# Side-chain preferences of a minibinder for 5-hydroxyisourate hydrolase

The target is 5-hydroxyisourate hydrolase: MSGISTHVLDTSIGRPASGVRVVLEVHSAGKDWKVVGKGKTDADGRVASLLPAGAHLEPANYRLTFDVSSYFRAQKVASFYSEVSILFAVRDAAQHYHIPLLLSPYGYTTYRGS

The starting design is a helical minibinder of 71 residues: SNREVRSELRWIARASKEILSDPGLPRAAKERIAEEFRTAMSNILAGAGRDRRVRRIFVAAMLRMAELVNQ

Modelled complex:
């Protein structure tokens, strides 16, 4: 079971955003960002587990990056952002972190869900 | 079509209800999230012709979101 998940909703059309590529990175102090997981949102707009099987969550800064421009380009929709990146800190590695993205062509909202 | 618009509005109404019912969200976060859903529904409505069911779904969703933000 992954410690990090997401859910992408396309609020401009009232549907889950399927096929959005997502990359998870970790930042150790004094080092560059390291890719530790990749996923693509499923038919319900979800990536249930961004950490690979057997990997564990560690206290660190993480960055979740969504390739939103490719998603909107496939829809033939003009949009503003090339990518959306969400930086967050994991302090309690025993918790699960669900980071949804409410996405429209010229805006987005994110929050920590349950 | 107005059928598609009603389906999209119903989907957003369900999604907003689920998200805004989260007891872990502070009121300020609920307010910001509700603003996003209101904008999305307004944009969908702007693409529709006149339809009483479309308006009824829109108004009901707006009232529900306001109630959930104030909980």
């Amino acid at each position: 079971m992954s410690g990090i998940s997401t859910h992408v909703l396309d609020t401009s059309i009232g549907r889950p955003a399927s096929g959005v590529r997502v990359v998870l990175e970790v930042h150790s102090a004094g080092k560059d960002w390291k890719v530790v997981g990749k996923g693509k949102t499923d038919a319900d707009g979800r990536v249930a587990s961004l950490l690979p099987a057997g990997a564990h969550l560690e206290p660190a800064n993480y960055r979740l990056t969504f390739d939103v421009s490719s998603y909107f380009r496939a829809q033939k929709v003009a949009s503003f952002y090339s990518e959306v990146s969400i930086l967050f800190a994991v302090r309690d590695a025993a918790q699960h972190y669900h980071i949804p993205l409410l996405l429209s062509p010229y805006g987005y909202t994110t929050y920590r869900g349950s | 079509s107005n059928r598609e618009v009603r389906s999209e509005l119903r989907w957003i109404a369900r999604a907003s209800k689920e998200i805004l019912s989260d007891p872990g969200l502070p009121r300020a976060a609920k307010e910001r999230i509700a603003e996003e859903f209101r904008t999305a529904m307004s944009n969908i409505l702007a693409g529709a012709g006149r339809d009483r069911r479309v308006r009824r779904i829109f108004v009901a969703a707006m009232l529900r979101m306001a109630e959930l933000v104030n909980q």

The target site combines strand residues, including Leu9, Gly14, Arg15, Pro16, Arg46, Leu102 and Thr109, with the loop residues Thr11 and Ile13 and the C-terminal tail from Tyr111 to Ser114. All structures and outcomes here are computed, and none has been measured in a laboratory. Each variant is compared with the working design, the best design up to that point.

## The binder's loop and flanking helices

D22P, in the loop after the binder's first helix, is predicted to be deleterious. Proline removes a charge and restricts the backbone, but neither this variant nor the starting design is placed reliably on the target, so contacts cannot explain the result.

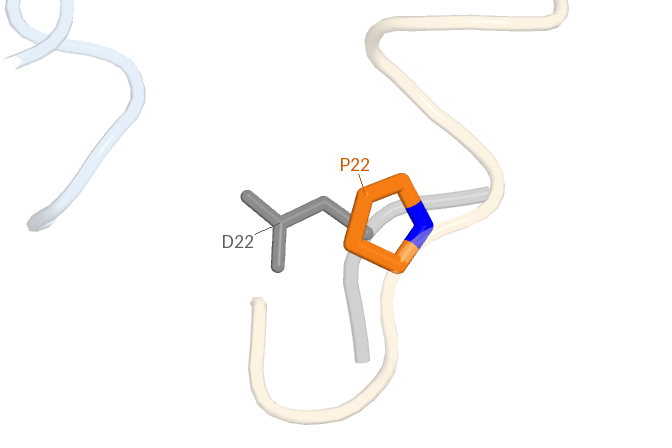
D22P, with the old binder overlaid on the new pose, the old side chain gray and the new one orange; target residues, blue in close-ups, are too distant to appear. Each close-up shows one of several predicted models, with close polar atoms joined by dashes; only those that persist from model to model count as bonds in the text.

A40N, in the second helix, underperforms in silico. A polar amide takes the place of a methyl group, and the binding mode remains unresolved.

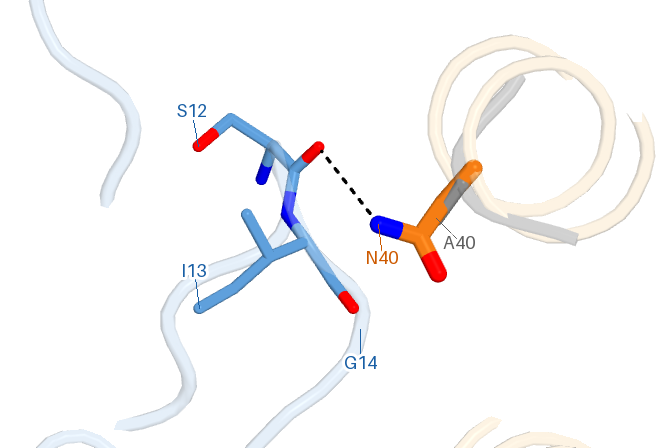
A40N near target Ser12, Ile13 and Gly14, with the old binder overlaid on the new pose.

With L25H, in the loop, predicted binding is weaker. Histidine is more polar than leucine, though without a dependable pose the cause is uncertain.

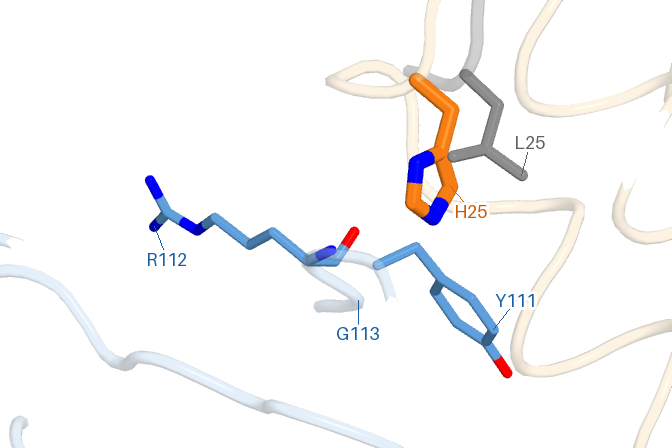
L25H with target Tyr111, Arg112 and Gly113.

I19V, in the first helix, is predicted to be neutral. Shortening the side chain by one carbon leaves the placement unsettled, and the starting sequence remains the working design.

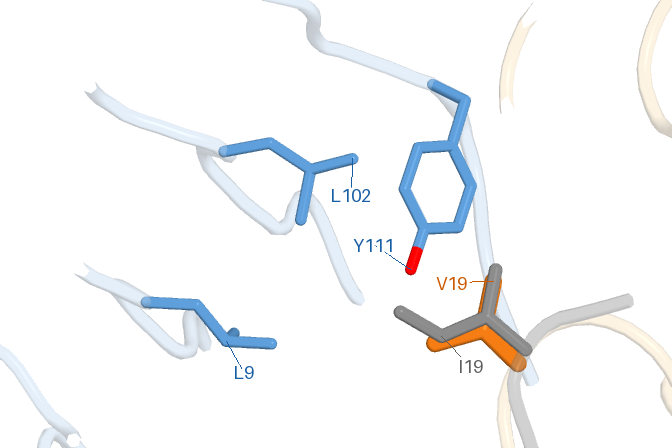
I19V with target Leu9, Leu102 and Tyr111.

## The beginning of the first helix

E8R gives a large predicted gain. The binder now adopts a well-defined pose, in which its Arg8 lies against target Ile13 and hydrogen bonds to that residue's backbone. Arginine can donate a hydrogen bond to a backbone carbonyl, as a glutamate carboxylate cannot, and this may help fix the helix in place. The variant becomes the working design.

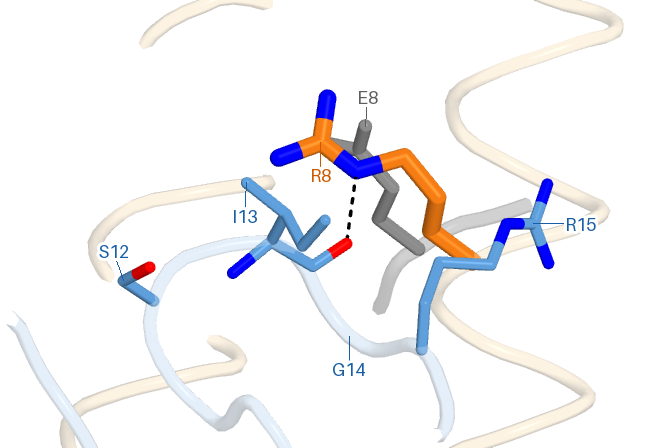
E8R with target Ser12, Ile13, Gly14 and Arg15.

The E4K variant is expected to be a weaker binder. Binder Glu4 forms a salt bridge with target Arg15, whereas lysine finds no lasting partner, and the hydrogen bond from binder Ser7 to Arg15 also disappears. Charge reversal probably turns an attraction into a repulsion.

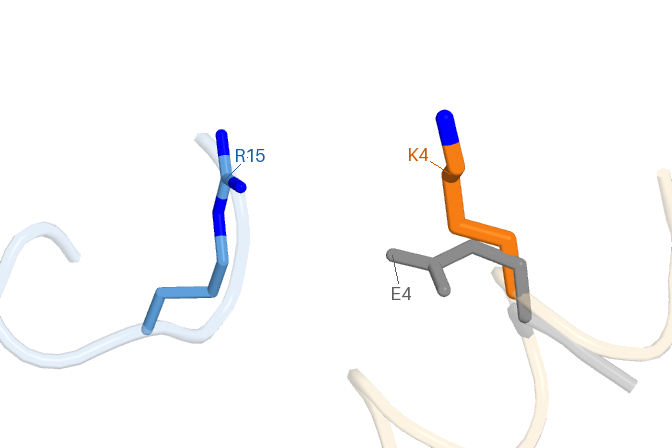
E4K with target Arg15.

One helical turn along, S7E brings a predicted loss. Glutamate gives up the serine's hydrogen bond to target Arg15 and makes no persistent contact of its own. Elsewhere, binder Phe37 meets target Thr11 while binder Glu36 leaves target Leu102. A complementary charge seems insufficient here, perhaps because the short serine fits the geometry better.

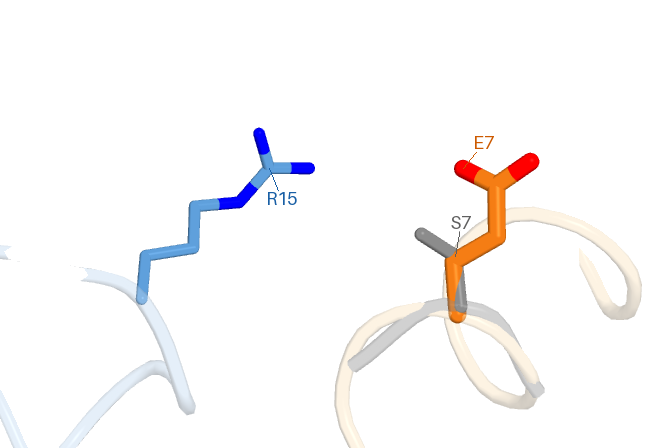
S7E with target Arg15.

## The loop and the target's tail

D22Y is predicted to be strongly deleterious. In the working design, binder Asp22 hydrogen bonds to the backbone and side chain of target Ser114. Tyrosine instead rests against target Tyr111 and Gly113, and binder Glu36 loses its packing against target Thr109. The aromatic surface apparently cannot compensate for the polar attachment to the tail.

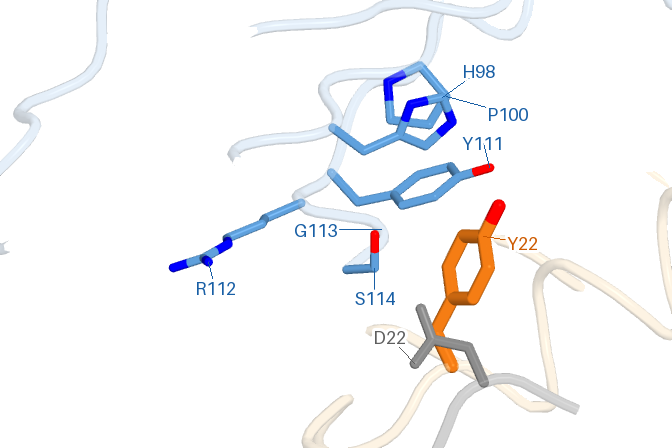
D22Y with target His98, Pro100 and the tail from Tyr111 to Ser114.

## The nonpolar face of the first helix

A15M outperforms the working design in silico. Binder Ala15 only grazes target Leu9, while methionine packs against it. The longer, flexible side chain plausibly fills space beside this hydrophobic strand residue. A15M is carried forward alongside E8R.

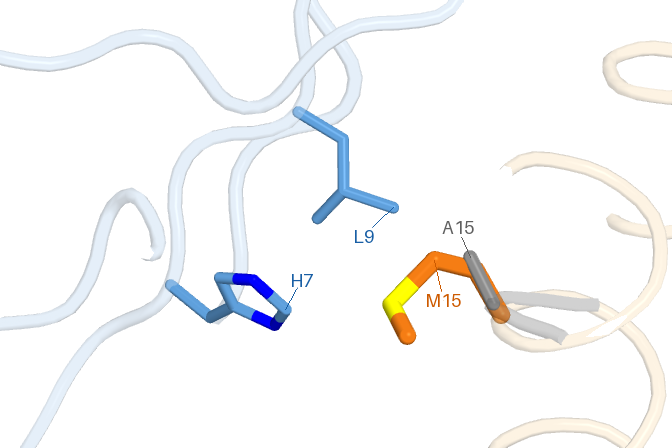
A15M with target His7 and Leu9.

On this background, I19V results in weaker predicted binding. Isoleucine and valine both contact target Tyr111, and binder Ile12 gains a contact with target Thr11, so the contacts offer no clear explanation. The same replacement is neutral in the starting design, which suggests that the extra carbon matters only once the interface is established.

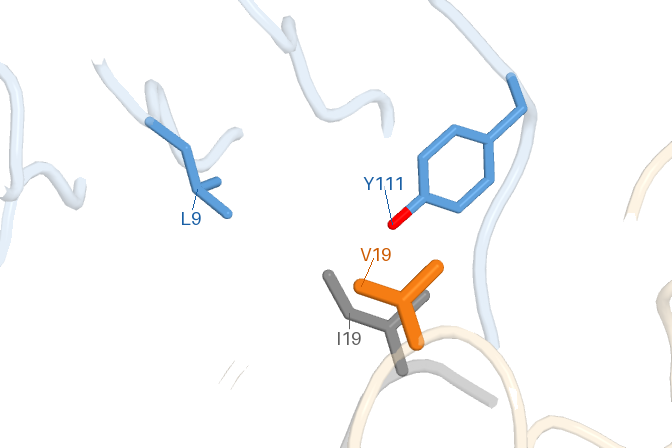
I19V with target Leu9 and Tyr111.

W11A produces a large predicted loss. Binder Trp11 spans target Leu9, Gly14, Arg15 and Pro16, of which alanine retains only Gly14. The pose shifts, bringing binder Met15 onto target Gly14 and Arg15 and moving binder Ile19 from target Tyr111 to Leu9. The hydrogen bonds made by binder Ser7 and Arg8 are also lost. The large ring therefore appears to hold the whole helix in register.

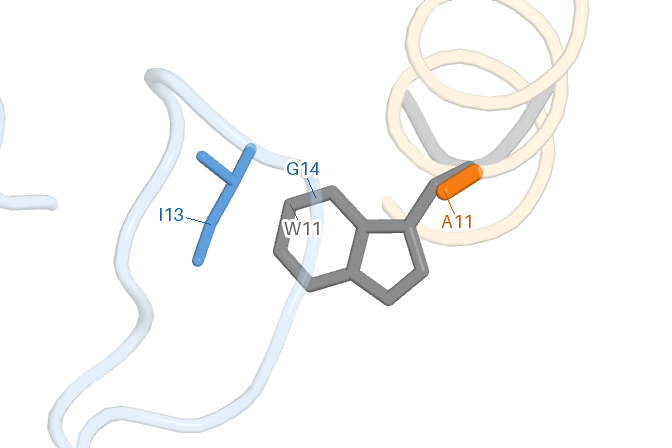
W11A near target Ile13 and Gly14, with the old binder overlaid on the new pose.

## The second helix and the adjoining loop

I44T underperforms in silico. Binder Ile44 makes glancing contact with target Ile13 and Gly14, and threonine brushes only Ile13, while binder Ile33 gains packing against target Leu102. Reduced hydrophobic coverage or threonine's lower helix propensity could be responsible, but such marginal contacts do not settle the matter.

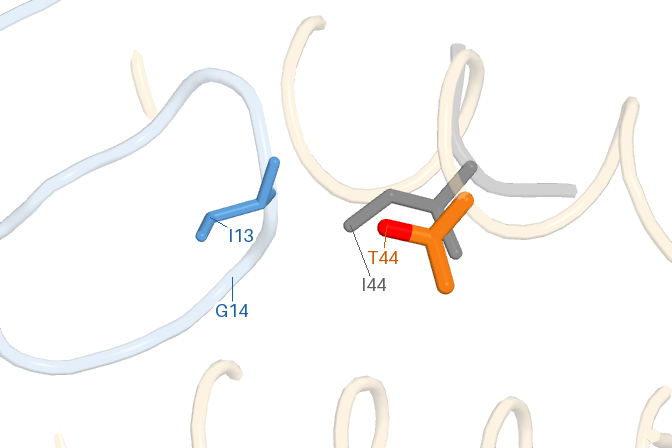
I44T with target Ile13 and Gly14.

The I33K variant is expected to be a much weaker binder. Binder Ile33 sits against target Tyr111, and with lysine there the complex no longer has a reliable pose. A likely reason is the cost of placing a charge in a nonpolar contact.

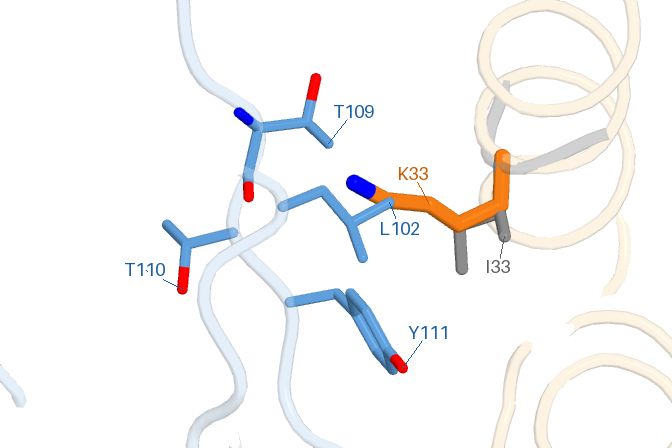
I33K overlaid on the earlier design's pose, with target Leu102, Thr109, Thr110 and Tyr111.

Back in the loop, D22K is predicted to be deleterious. Lysine only skims target Ser114, without the aspartate's hydrogen bonds. Binder Leu25 also loses target Tyr111, although binder Phe37 gains target Thr11. Taken with D22Y, this suggests that the tail prefers a short hydrogen bond acceptor at this position.

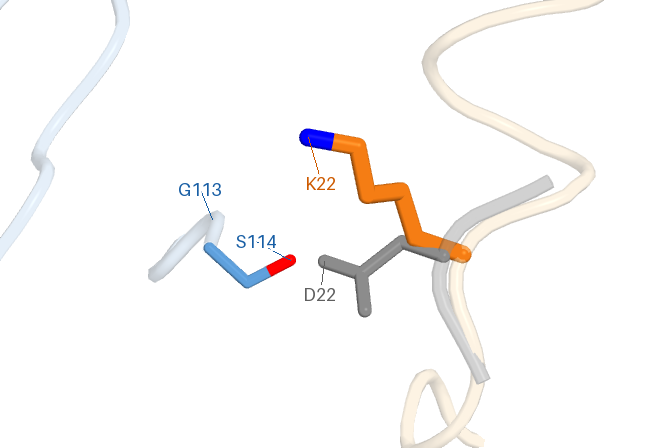
D22K with target Gly113 and Ser114.

For E36V, in the second helix, predicted binding is stronger. Binder Glu36 lies against target Leu102 and Thr109 and hydrogen bonds to the latter. Valine gives up Thr109, keeps Leu102 and adds target Thr11. A compact nonpolar group may suit this patch because it avoids partly burying a carboxylate, even at the price of a hydrogen bond. E36V joins the working design.

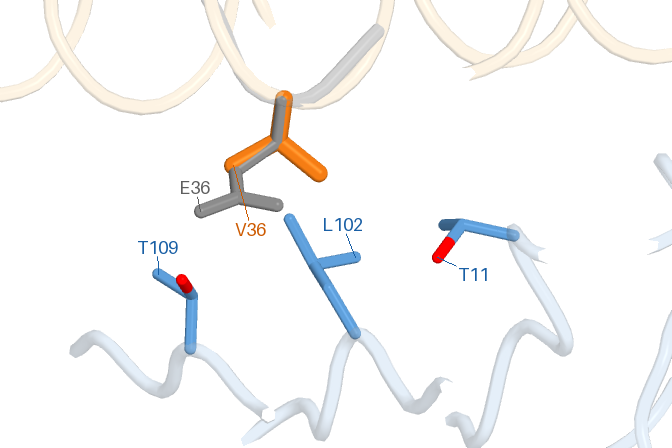
E36V with target Thr11, Leu102 and Thr109.

## The aromatic position of the first helix

W11Y leaves predicted binding essentially unchanged. Tyrosine covers target Leu9, Gly14, Arg15 and Pro16 just as tryptophan does, and binder Phe37 picks up a contact with target Leu102. Set beside W11A, this implies that the position needs a broad aromatic surface, which either ring can supply. The working design keeps Trp11.

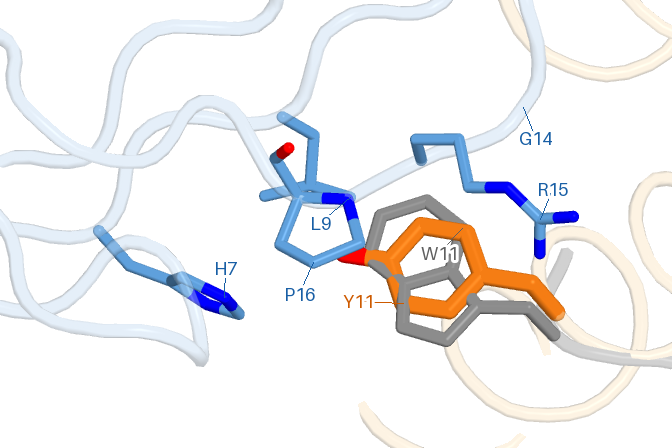
W11Y with target His7, Leu9, Gly14, Arg15 and Pro16.

## The interface as a whole

The best design overall is E8R+A15M+E36V, which has a confidently modelled interface and far outperforms the starting design in silico.

Its sequence is: SNREVRSRLRWIARMSKEILSDPGLPRAAKERIAEVFRTAMSNILAGAGRDRRVRRIFVAAMLRMAELVNQ

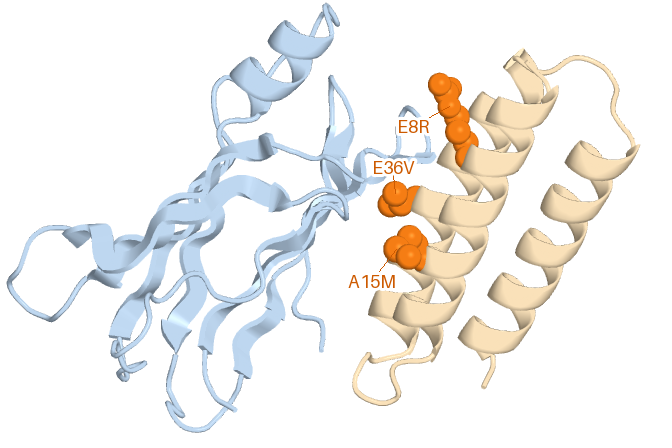
The final complex, with the target pale blue, the binder pale orange and the side chains that differ from the start as orange spheres.

The predictions favor a nonpolar center built from both helices. On the binder's first helix, this means tryptophan or tyrosine at position 11 over target Leu9 and Gly14 to Pro16, methionine at 15 to reach target Leu9, and isoleucine at 19 against target Tyr111. On the second, Ile33 meets target Leu102 and Tyr111, and Val36 meets target Thr11 and Leu102. Binder Leu25, Phe37 and Ala40 extend this surface against target Tyr111, Leu9 and Thr11, respectively.

Around that center, the predictions favor closely matched polar groups: binder Arg8 for the backbone of target Ile13, Glu4 and Ser7 for target Arg15, and Asp22 for target Ser114. Binder Glu18 also forms a modelled salt bridge with target Arg46, although no variant tests it. The replacements most strongly disfavored are alanine at position 11, lysine at 33 and tyrosine at 22. The predictions also argue against lysine at 4 or 22, glutamate at 7, valine at 19 and threonine at 44.